Q: The target is ribonuclease VapC from Acidimicrobiia: MSAWPNCVAMSGDQWFLDASAFIKLLVAEPESEELVRLTDGSPLASSDLLRTEARRAVARQPAYVMRSCDELLAGVHKVRLTPALLDRAGRIPGPGLRSLHAIYVACAEQLGDDLAGFVSYDSRQLAAARELGIRTASPGVL

The starting minibinder is: MTKEERIKELKEKLKELLKDDGDYPFLQIEVDGVRFTIYAKDLDDEVYDKALEILKEIAKIISE

Modelled complex:
Amino acid sequence: MSAWPNCVAMSGDQWFLDASAFIKLLVAEPESEELVRLTDGSPLASSDLLRTEARRAVARQPAYVMRSCDELLAGVHKVRLTPALLDRAGRIPGPGLRSLHAIYVACAEQLGDDLAGFVSYDSRQLAAARELGIRTASPGVL
Amino acid sequence: MTKEERIKELKEKLKELLKDDGDYPFLQIEVDGVRFTIYAKDLDDEVYDKALEILKEIAKIISE
């Protein structure tokens, strides 16, 4: 394997999704088609929180949605929740940023240059991610 | 047949199986590292299993 090119080619290709973004891949919402277009052919990343949040979010959907949730989750790279990451999440600035949103931001921060960006539809989470220098996207928002 | 022709034939089989008339919302399914968009709802386990078999075959062709 040859060495990677200089820093111009250092942009990552993973799209980081929190639970609400990930669910738009399983349950059609107005933003879903643009989210699919953005992420098509790219690897997906998220937090280990997604293992729980995604399944709870689709628990009342028909059974085939849960089957797709399980299959899609298996392909997502998930950042582990270490004590250090959780300590970092607790210190992320932002008025009104709730704990689970902060944990997702900390997970995205840990992946750093591996990310193409962080997909969110929450204004507080987007603001926190941008403050930390993380590229963000909200596909399908007009 | 080319890869593209083989995949198109399998996509047509999938559309027939799912009774896709363009009226359903999409669903993302990942099979063997490949993500697919299908348009269906109210799938029972038997139809879902058959759809997975078709998607696995498409994924194999893509990896060739």
């Amino acid at each position: 394997m040859s060495a990677w090119p200089n820093c111009v080619a250092m942009s990552g290709d993973q799209w980081f999704l929190d639970a609400s973004a990930f669910i738009k891949l399983l349950v059609a919402e107005p933003e879903s088609e643009e989210l699919v277009r953005l992420t098509d052919g790219s690897p997906l990343a998220s937090s280990d929180l997604l293992r729980t949040e995604a399944r709870r979010a689709v628990a009342r959907q028909p059974a085939y949605v849960m089957r797709s949730c399980d299959e899609l989750l298996a392909g997502v790279h998930k950042v582990r929740l270490t004590p250090a990451l959780l300590d970092r999440a607790g210190r992320i600035p932002g008025p009104g940023l709730r704990s689970l949103h902060a944990i997702y931001v900390a997970c995205a921060e840990q992946l750093g240059d591996d990310l193409a960006g962080f997909v969110s539809y929450d204004s507080r989470q987007l603001a926190a991610a941008r403050e930390l220098g993380i590229r963000t996207a909200s596909p399908g928002v007009l | 047949m080319t890869k593209e022709e083989r995949i198109k034939e399998l996509k047509e089989k999938l559309k027939e199986l799912l009774k896709d008339d363009g009226d359903y919302p999409f669903l993302q399914i990942e099979v063997d590292g490949v993500r697919f968009t299908i348009y269906a709802k109210d799938l029972d386990d038997e139809v879902y299993d058959k759809a997975l078999e078709i998607l696995k075959e498409i994924a194999k062709i893509i990896s060739e």

All structures and binding effects here are model predictions, and experiments might show something different.

Consider p.Phe26Ile with p.Glu30Asp in the binder. Do they raise, lower, or preserve binding?

A: They lower predicted binding. Binder Phe26, on the first strand, rests against target Leu25, Ala28, Ser32 and Val36, while binder Glu30 touches target Leu72. Smaller side chains may fit less well, but the variant cannot be placed reliably. The starting design remains the reference.

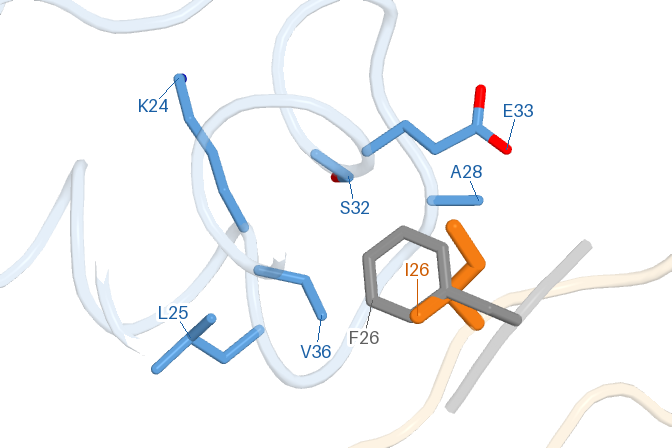
Binder p.Phe26Ile, old side chain gray and new orange, with target Leu25, Ala28 and Val36 in blue. In every panel, a dashed line is a polar contact in that particular model; only those that persist from model to model count as bonds in the text.

Q: State whether p.Phe26Gln with p.Leu52Glu is favourable or unfavourable.

A: Strongly unfavourable in the prediction, with no dependable pose. Polar glutamine may suit the largely nonpolar patch around target Leu25 poorly, though binder Leu52, which only grazes target Arg67, could matter for folding.

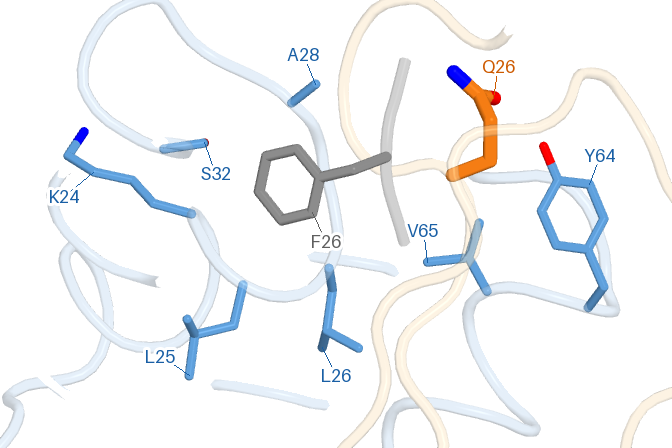
Binder p.Phe26Gln laid onto the reference pose, with target Leu25, Ala28 and Ser32.

Q: True or false: p.Pro25Phe with p.Leu43Asn would cost some binding.

A: True, much predicted binding is lost, and the pose is uncertain. Among these binder loop residues, Pro25 has no stable contact, but Leu43 lies against target Tyr64, a ring that asparagine probably covers poorly.

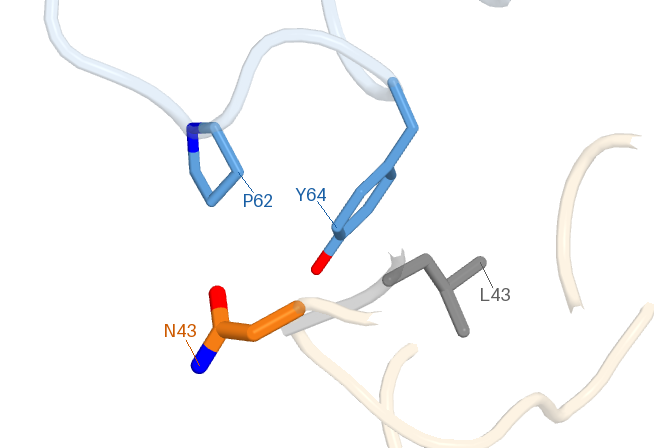
Binder p.Leu43Asn with target Pro62 and Tyr64.

Q: Do p.Asp42Asn and p.Leu43Met leave binding unchanged?

A: Yes, predicted binding is about unchanged, so the reference stays. Binder Met43, also hydrophobic, keeps the contact with target Tyr64, and binder position 42 gives up only a glancing touch.

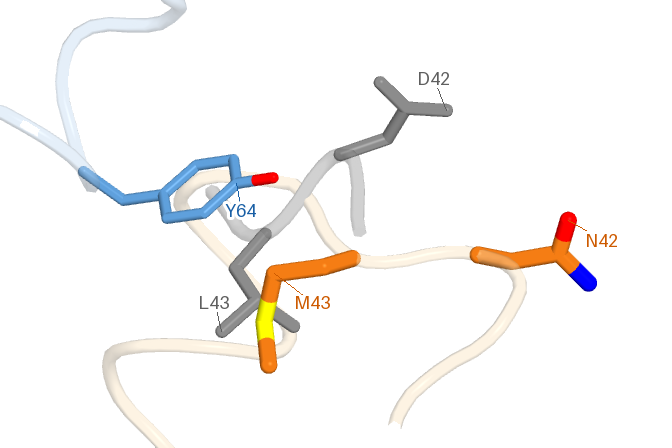
Binder p.Leu43Met and p.Asp42Asn with target Tyr64.

Q: Is the variant with p.Gln28Tyr and p.Thr37Ser a weaker or stronger partner?

A: Much stronger, the model suggests, and it becomes the reference. Binder Tyr28 keeps glutamine's backbone hydrogen bond to target Leu25, while the larger residue also reaches target Leu72 and hydrogen-bonds to Thr39 and the Asp40 backbone. On the second strand, binder position 37 goes from grazing target Val36 to bonding with target Ser2 and Asp40. The pose shifts too, so neither swap earns sole credit.

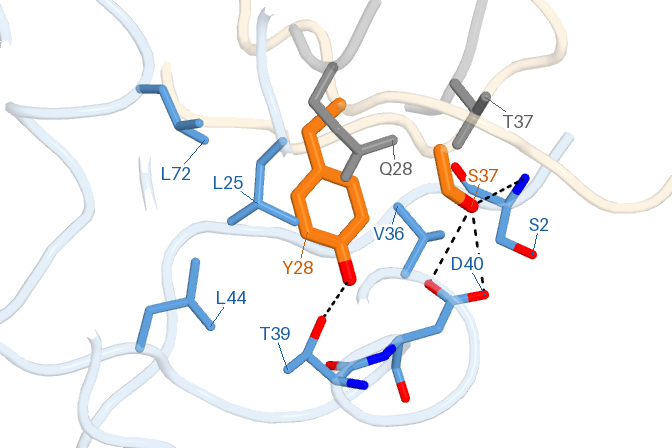
Binder p.Gln28Tyr and p.Thr37Ser with target Ser2, Leu25, Thr39, Asp40 and Leu72.

Q: Do p.Lys11Leu and p.Leu43Tyr weaken binding?

A: Yes, predicted binding falls sharply. In the reference, binder Lys11 on the first helix touches target Met1, and binder Leu43 meets target Tyr64. Tyrosine may be too bulky there, but no reliable pose shows the cause.

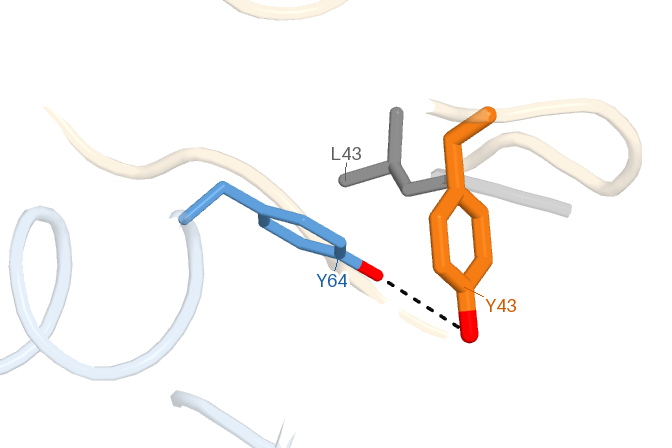
Binder p.Leu43Tyr with target Tyr64.

Q: Consider p.Arg35Asp with p.Leu43Val. Is binding raised, lowered, or preserved?

A: Greatly lowered in the model, with no settled placement. Binder Arg35, on the second strand, pairs its backbone with target Trp4, bonds to the target's Thr39 and Ser42 backbone, and lies along target Leu44 and Leu72. Short, negative aspartate probably cannot span that site, and valine may fall short of target Tyr64.

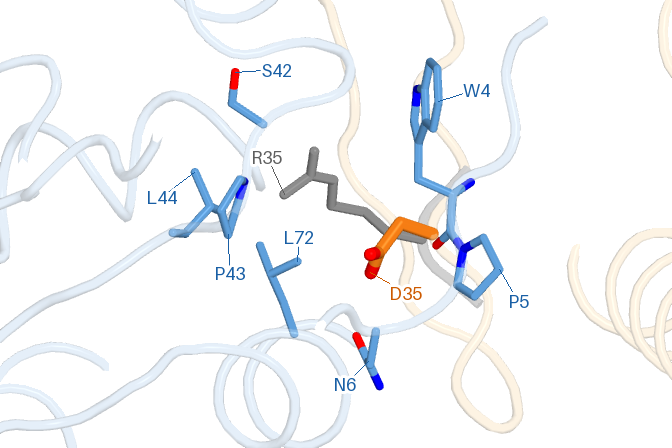
Binder p.Arg35Asp laid onto the reference pose, with target Trp4, Ser42 and Leu44.

Q: Are p.Lys11Trp, p.Leu27Tyr and p.Tyr28Arg together favourable or unfavourable?

A: Very unfavourable, as computed. Binder Lys11 touches target Met1, and binder Leu27 nestles against target Leu25, Leu26 and Val27. Large rings could crowd both sites, while arginine brings charge to binder Tyr28's partly nonpolar site. The variant's own contacts are uncertain.

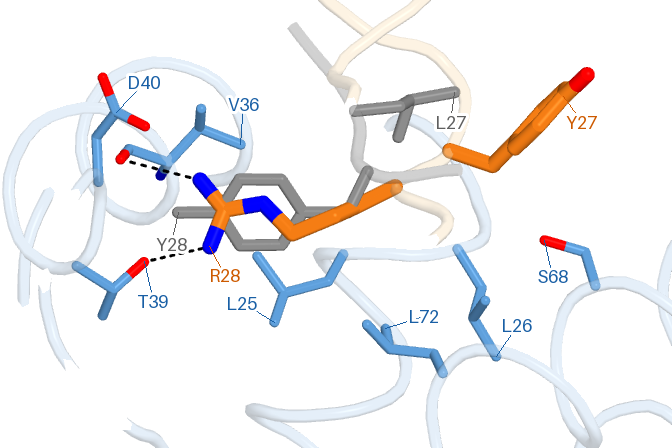
Binder p.Tyr28Arg and p.Leu27Tyr with target Leu25, Leu26, Val36 and Leu72.

Q: True or false: p.Glu30Met with p.Val47Thr would cost some binding.

A: False; predicted binding improves, making this the reference. Binder Met30 gives up glutamate's hydrogen bond to target Asn6 but still touches target Glu71 and Leu72. An uncharged, greasy chain plausibly suits a neighbouring acid and leucine better. Binder position 47 makes no lasting contact either way, though its swap could act indirectly.

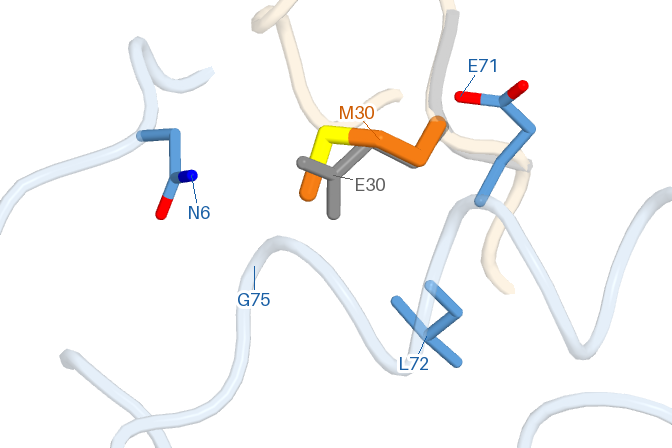
Binder p.Glu30Met with target Asn6, Glu71 and Leu72.

Q: Do p.Leu27Arg, p.Asp45Thr and p.Asp49Arg leave binding unchanged?

A: No, modelled binding drops steeply, leaving no trustworthy pose. On the binder's second helix, Asp45 bonds to the backbone of target Ala63 and Tyr64, and Asp49 forms a salt bridge with target Arg67. The swaps remove both acids, may repel that arginine, and put charge in binder Leu27's hydrophobic site.

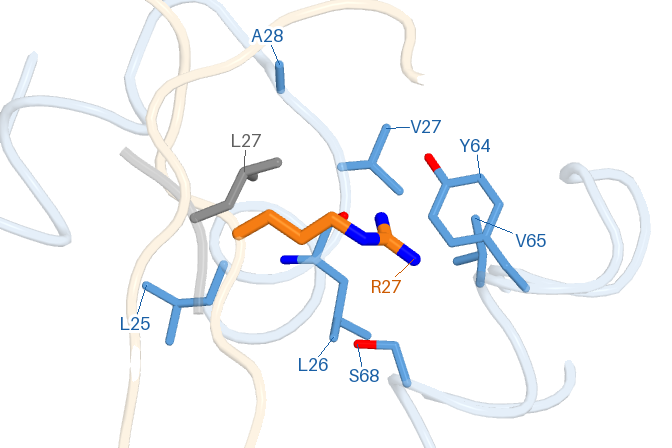
Binder p.Leu27Arg laid onto the reference pose, with target Leu25, Leu26 and Val27.

Q: Do p.Arg35Gln, p.Phe36Leu and p.Leu43Met make a weaker or stronger partner?

A: Far weaker, by prediction, and its placement is unclear. Methionine at binder position 43 is tolerated in an earlier trial, so suspicion falls on losing binder Arg35's hydrogen bonds or binder Phe36's ring against target Met1 and Ala3.

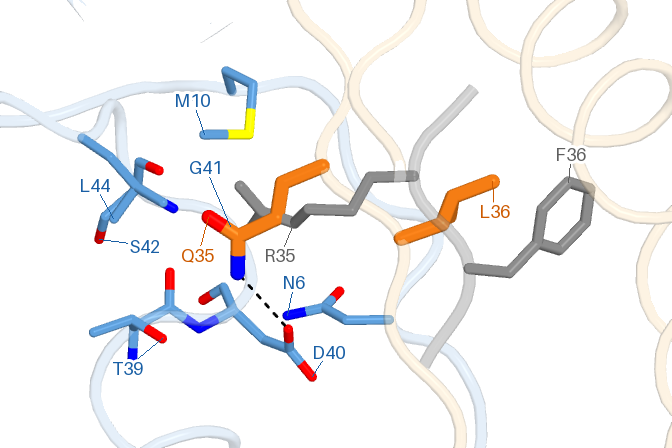
Binder p.Arg35Gln and p.Phe36Leu with target Thr39, Ser42 and Leu44.

Q: Do p.Tyr24Lys, p.Tyr39Arg and p.Asp45Glu weaken binding?

A: No, they strengthen predicted binding and join the reference. Binder Glu45 keeps aspartate's bonds to the target backbone and adds a salt bridge to target Arg67, perhaps through longer reach. Binder position 39, previously without a steady partner, pairs with target Glu33, albeit near positive target Arg37. These gains may outweigh losing binder Tyr24's contacts with target Val36, Arg37 and Asp40.

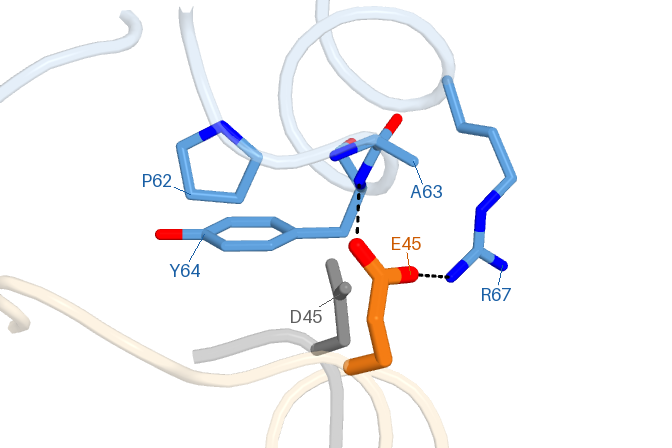
Binder p.Asp45Glu with target Ala63, Tyr64 and Arg67.

Q: Consider p.Pro25Tyr with p.Glu45Leu. Does binding rise, fall, or hold?

A: It falls a long way in the model. The pose shifts, with binder position 25 leaving target Ala28 and Glu33 for the area around target Val27 and Tyr64. Binder Leu45 still touches target Ala63, Tyr64 and Arg67, but lacks glutamate's hydrogen bonds and salt bridge.

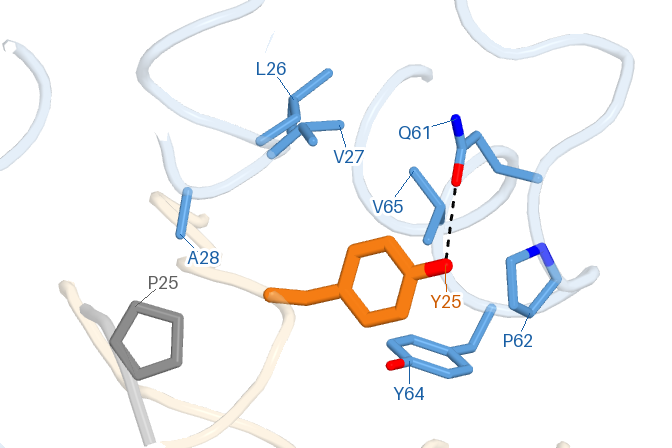
Binder p.Pro25Tyr, with the old binder laid onto the new pose, near target Val27, Pro62 and Tyr64.

Q: State whether p.Arg35Leu with p.Asp42Glu is favourable or unfavourable.

A: Predicted to be highly unfavourable. In a shifted pose, binder Leu35 touches only target Val36, and arginine's network is gone. Binder position 42 skims target Tyr64 either way, so the arginine is the likelier loss.

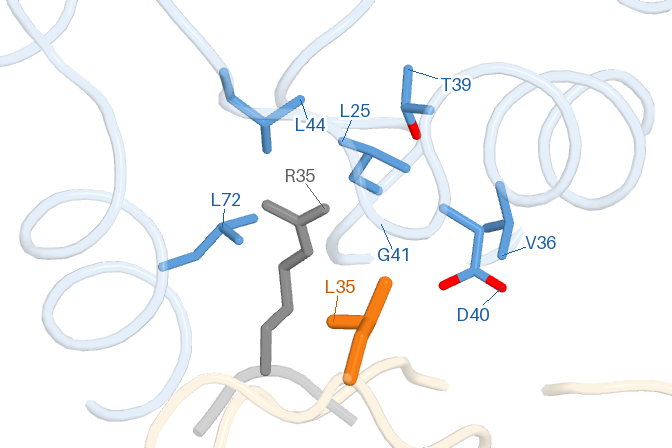
Binder p.Arg35Leu with target Val36, Thr39 and Leu44.

Q: True or false: p.Leu27Thr with p.Glu45Gln would cost some binding.

A: True, the computed loss is large, with no clear pose. Threonine offers less nonpolar surface to target Leu25, Leu26 and Val27, and neutral glutamine cannot form the salt bridge with target Arg67. Either could be responsible.

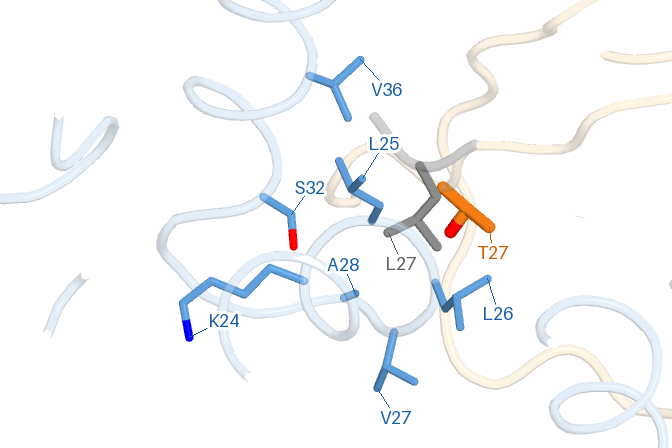
Binder p.Leu27Thr laid onto the reference pose, with target Leu25, Leu26 and Val27.

Q: Do the reversions p.Tyr28Gln and p.Glu45Asp leave binding unchanged?

A: No, predicted binding goes down. Binder Gln28 still bonds to target Leu25 and Thr39 but misses Leu72 and Asp40. Binder Asp45 bridges to target Arg67 but loses Ala63. Both smaller residues seem to engage less of their sites.

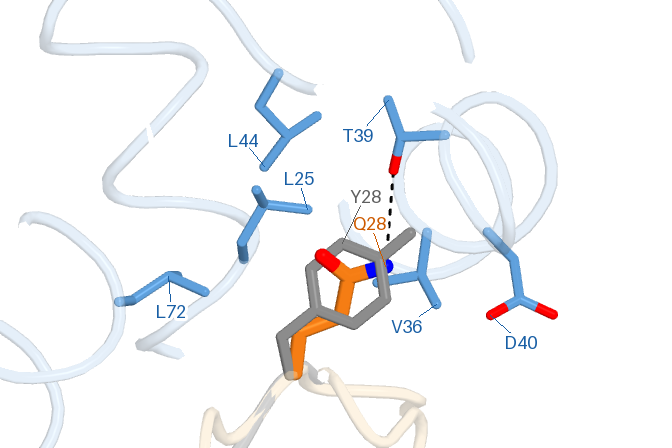
Binder p.Tyr28Gln with target Leu25, Thr39, Asp40 and Leu72.

Q: Is the variant with p.Lys24Arg and p.Tyr48Val a weaker or stronger partner?

A: Much weaker, the prediction suggests, and hard to place. Binder Lys24 only brushes target Glu33, and arginine keeps its charge. Binder Tyr48 lies across target Tyr64, Arg67 and Ser68, a surface that valine, small and less suited to helices, probably cannot cover.

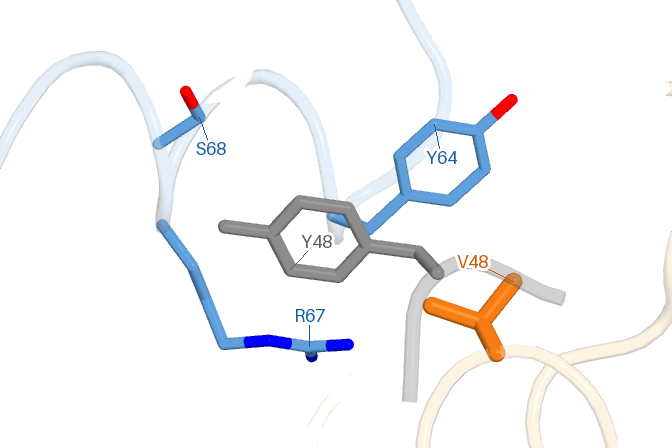
Binder p.Tyr48Val with target Tyr64, Arg67 and Ser68.

Q: Do p.Arg35Leu and p.Leu43Lys weaken binding?

A: Yes, severely in the model, which finds no convincing pose. Leucine cannot make binder Arg35's side-chain hydrogen bonds, and lysine brings charge to a hydrophobic contact with target Tyr64. Both may contribute.

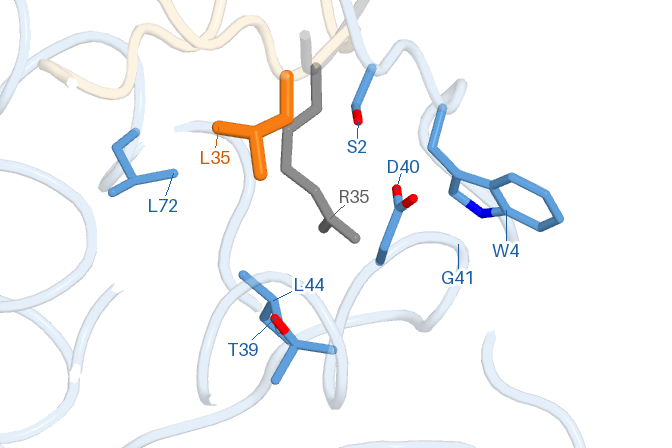
Binder p.Arg35Leu with target Trp4, Thr39 and Leu44.

Q: Consider p.Phe26His, p.Tyr28Phe and p.Leu43Arg. Do they raise, lower, or preserve binding?

A: They greatly lower predicted binding. Histidine is more polar than the ring beside target Glu33 and Val36, phenylalanine lacks the hydroxyl for bonding around target Thr39, and arginine replaces leucine against target Tyr64. The pose is unresolved, and this trial cannot separate their effects.

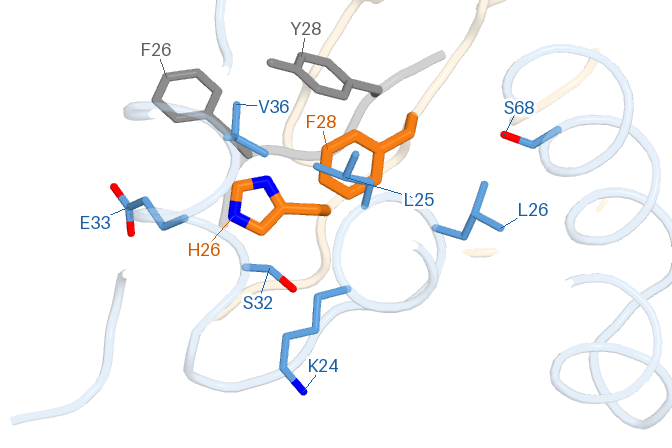
Binder p.Tyr28Phe and p.Phe26His with target Leu25, Glu33 and Val36.

Q: Which design comes out best overall?

A: The reference carrying p.Tyr24Lys, p.Gln28Tyr, p.Glu30Met, p.Thr37Ser, p.Tyr39Arg, p.Asp45Glu and p.Val47Thr. It has a confidently modelled interface and is predicted to bind far better than the start: MTKEERIKELKEKLKELLKDDGDKPFLYIMVDGVRFSIRAKDLDEETYDKALEILKEIAKIISE

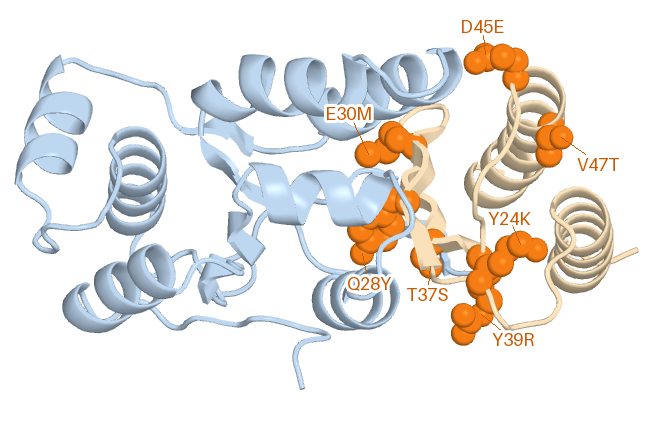
The whole final complex, target pale blue and binder pale orange, with changed side chains as orange spheres.

Q: What does this target want from a binder?

A: On the binder's first strand, the predictions favour hydrophobic Phe26, Leu27 and Met30, with Tyr28 both packing and hydrogen-bonding. On its second strand, they favour Arg35 reaching target Thr39 and Ser42, while binder Phe36 and Ser37 lie along the target's N-terminus. Around target Tyr64 and Arg67, they favour a binder with leucine or methionine at 43, aromatic Tyr48, and acidic Glu45 and Asp49.

They argue against replacing binder Arg35, adding charge or polarity at the hydrophobic contacts, shrinking the aromatic anchors, or removing the acids facing target Arg67. Every trial combines swaps, so each single-position preference remains an inference.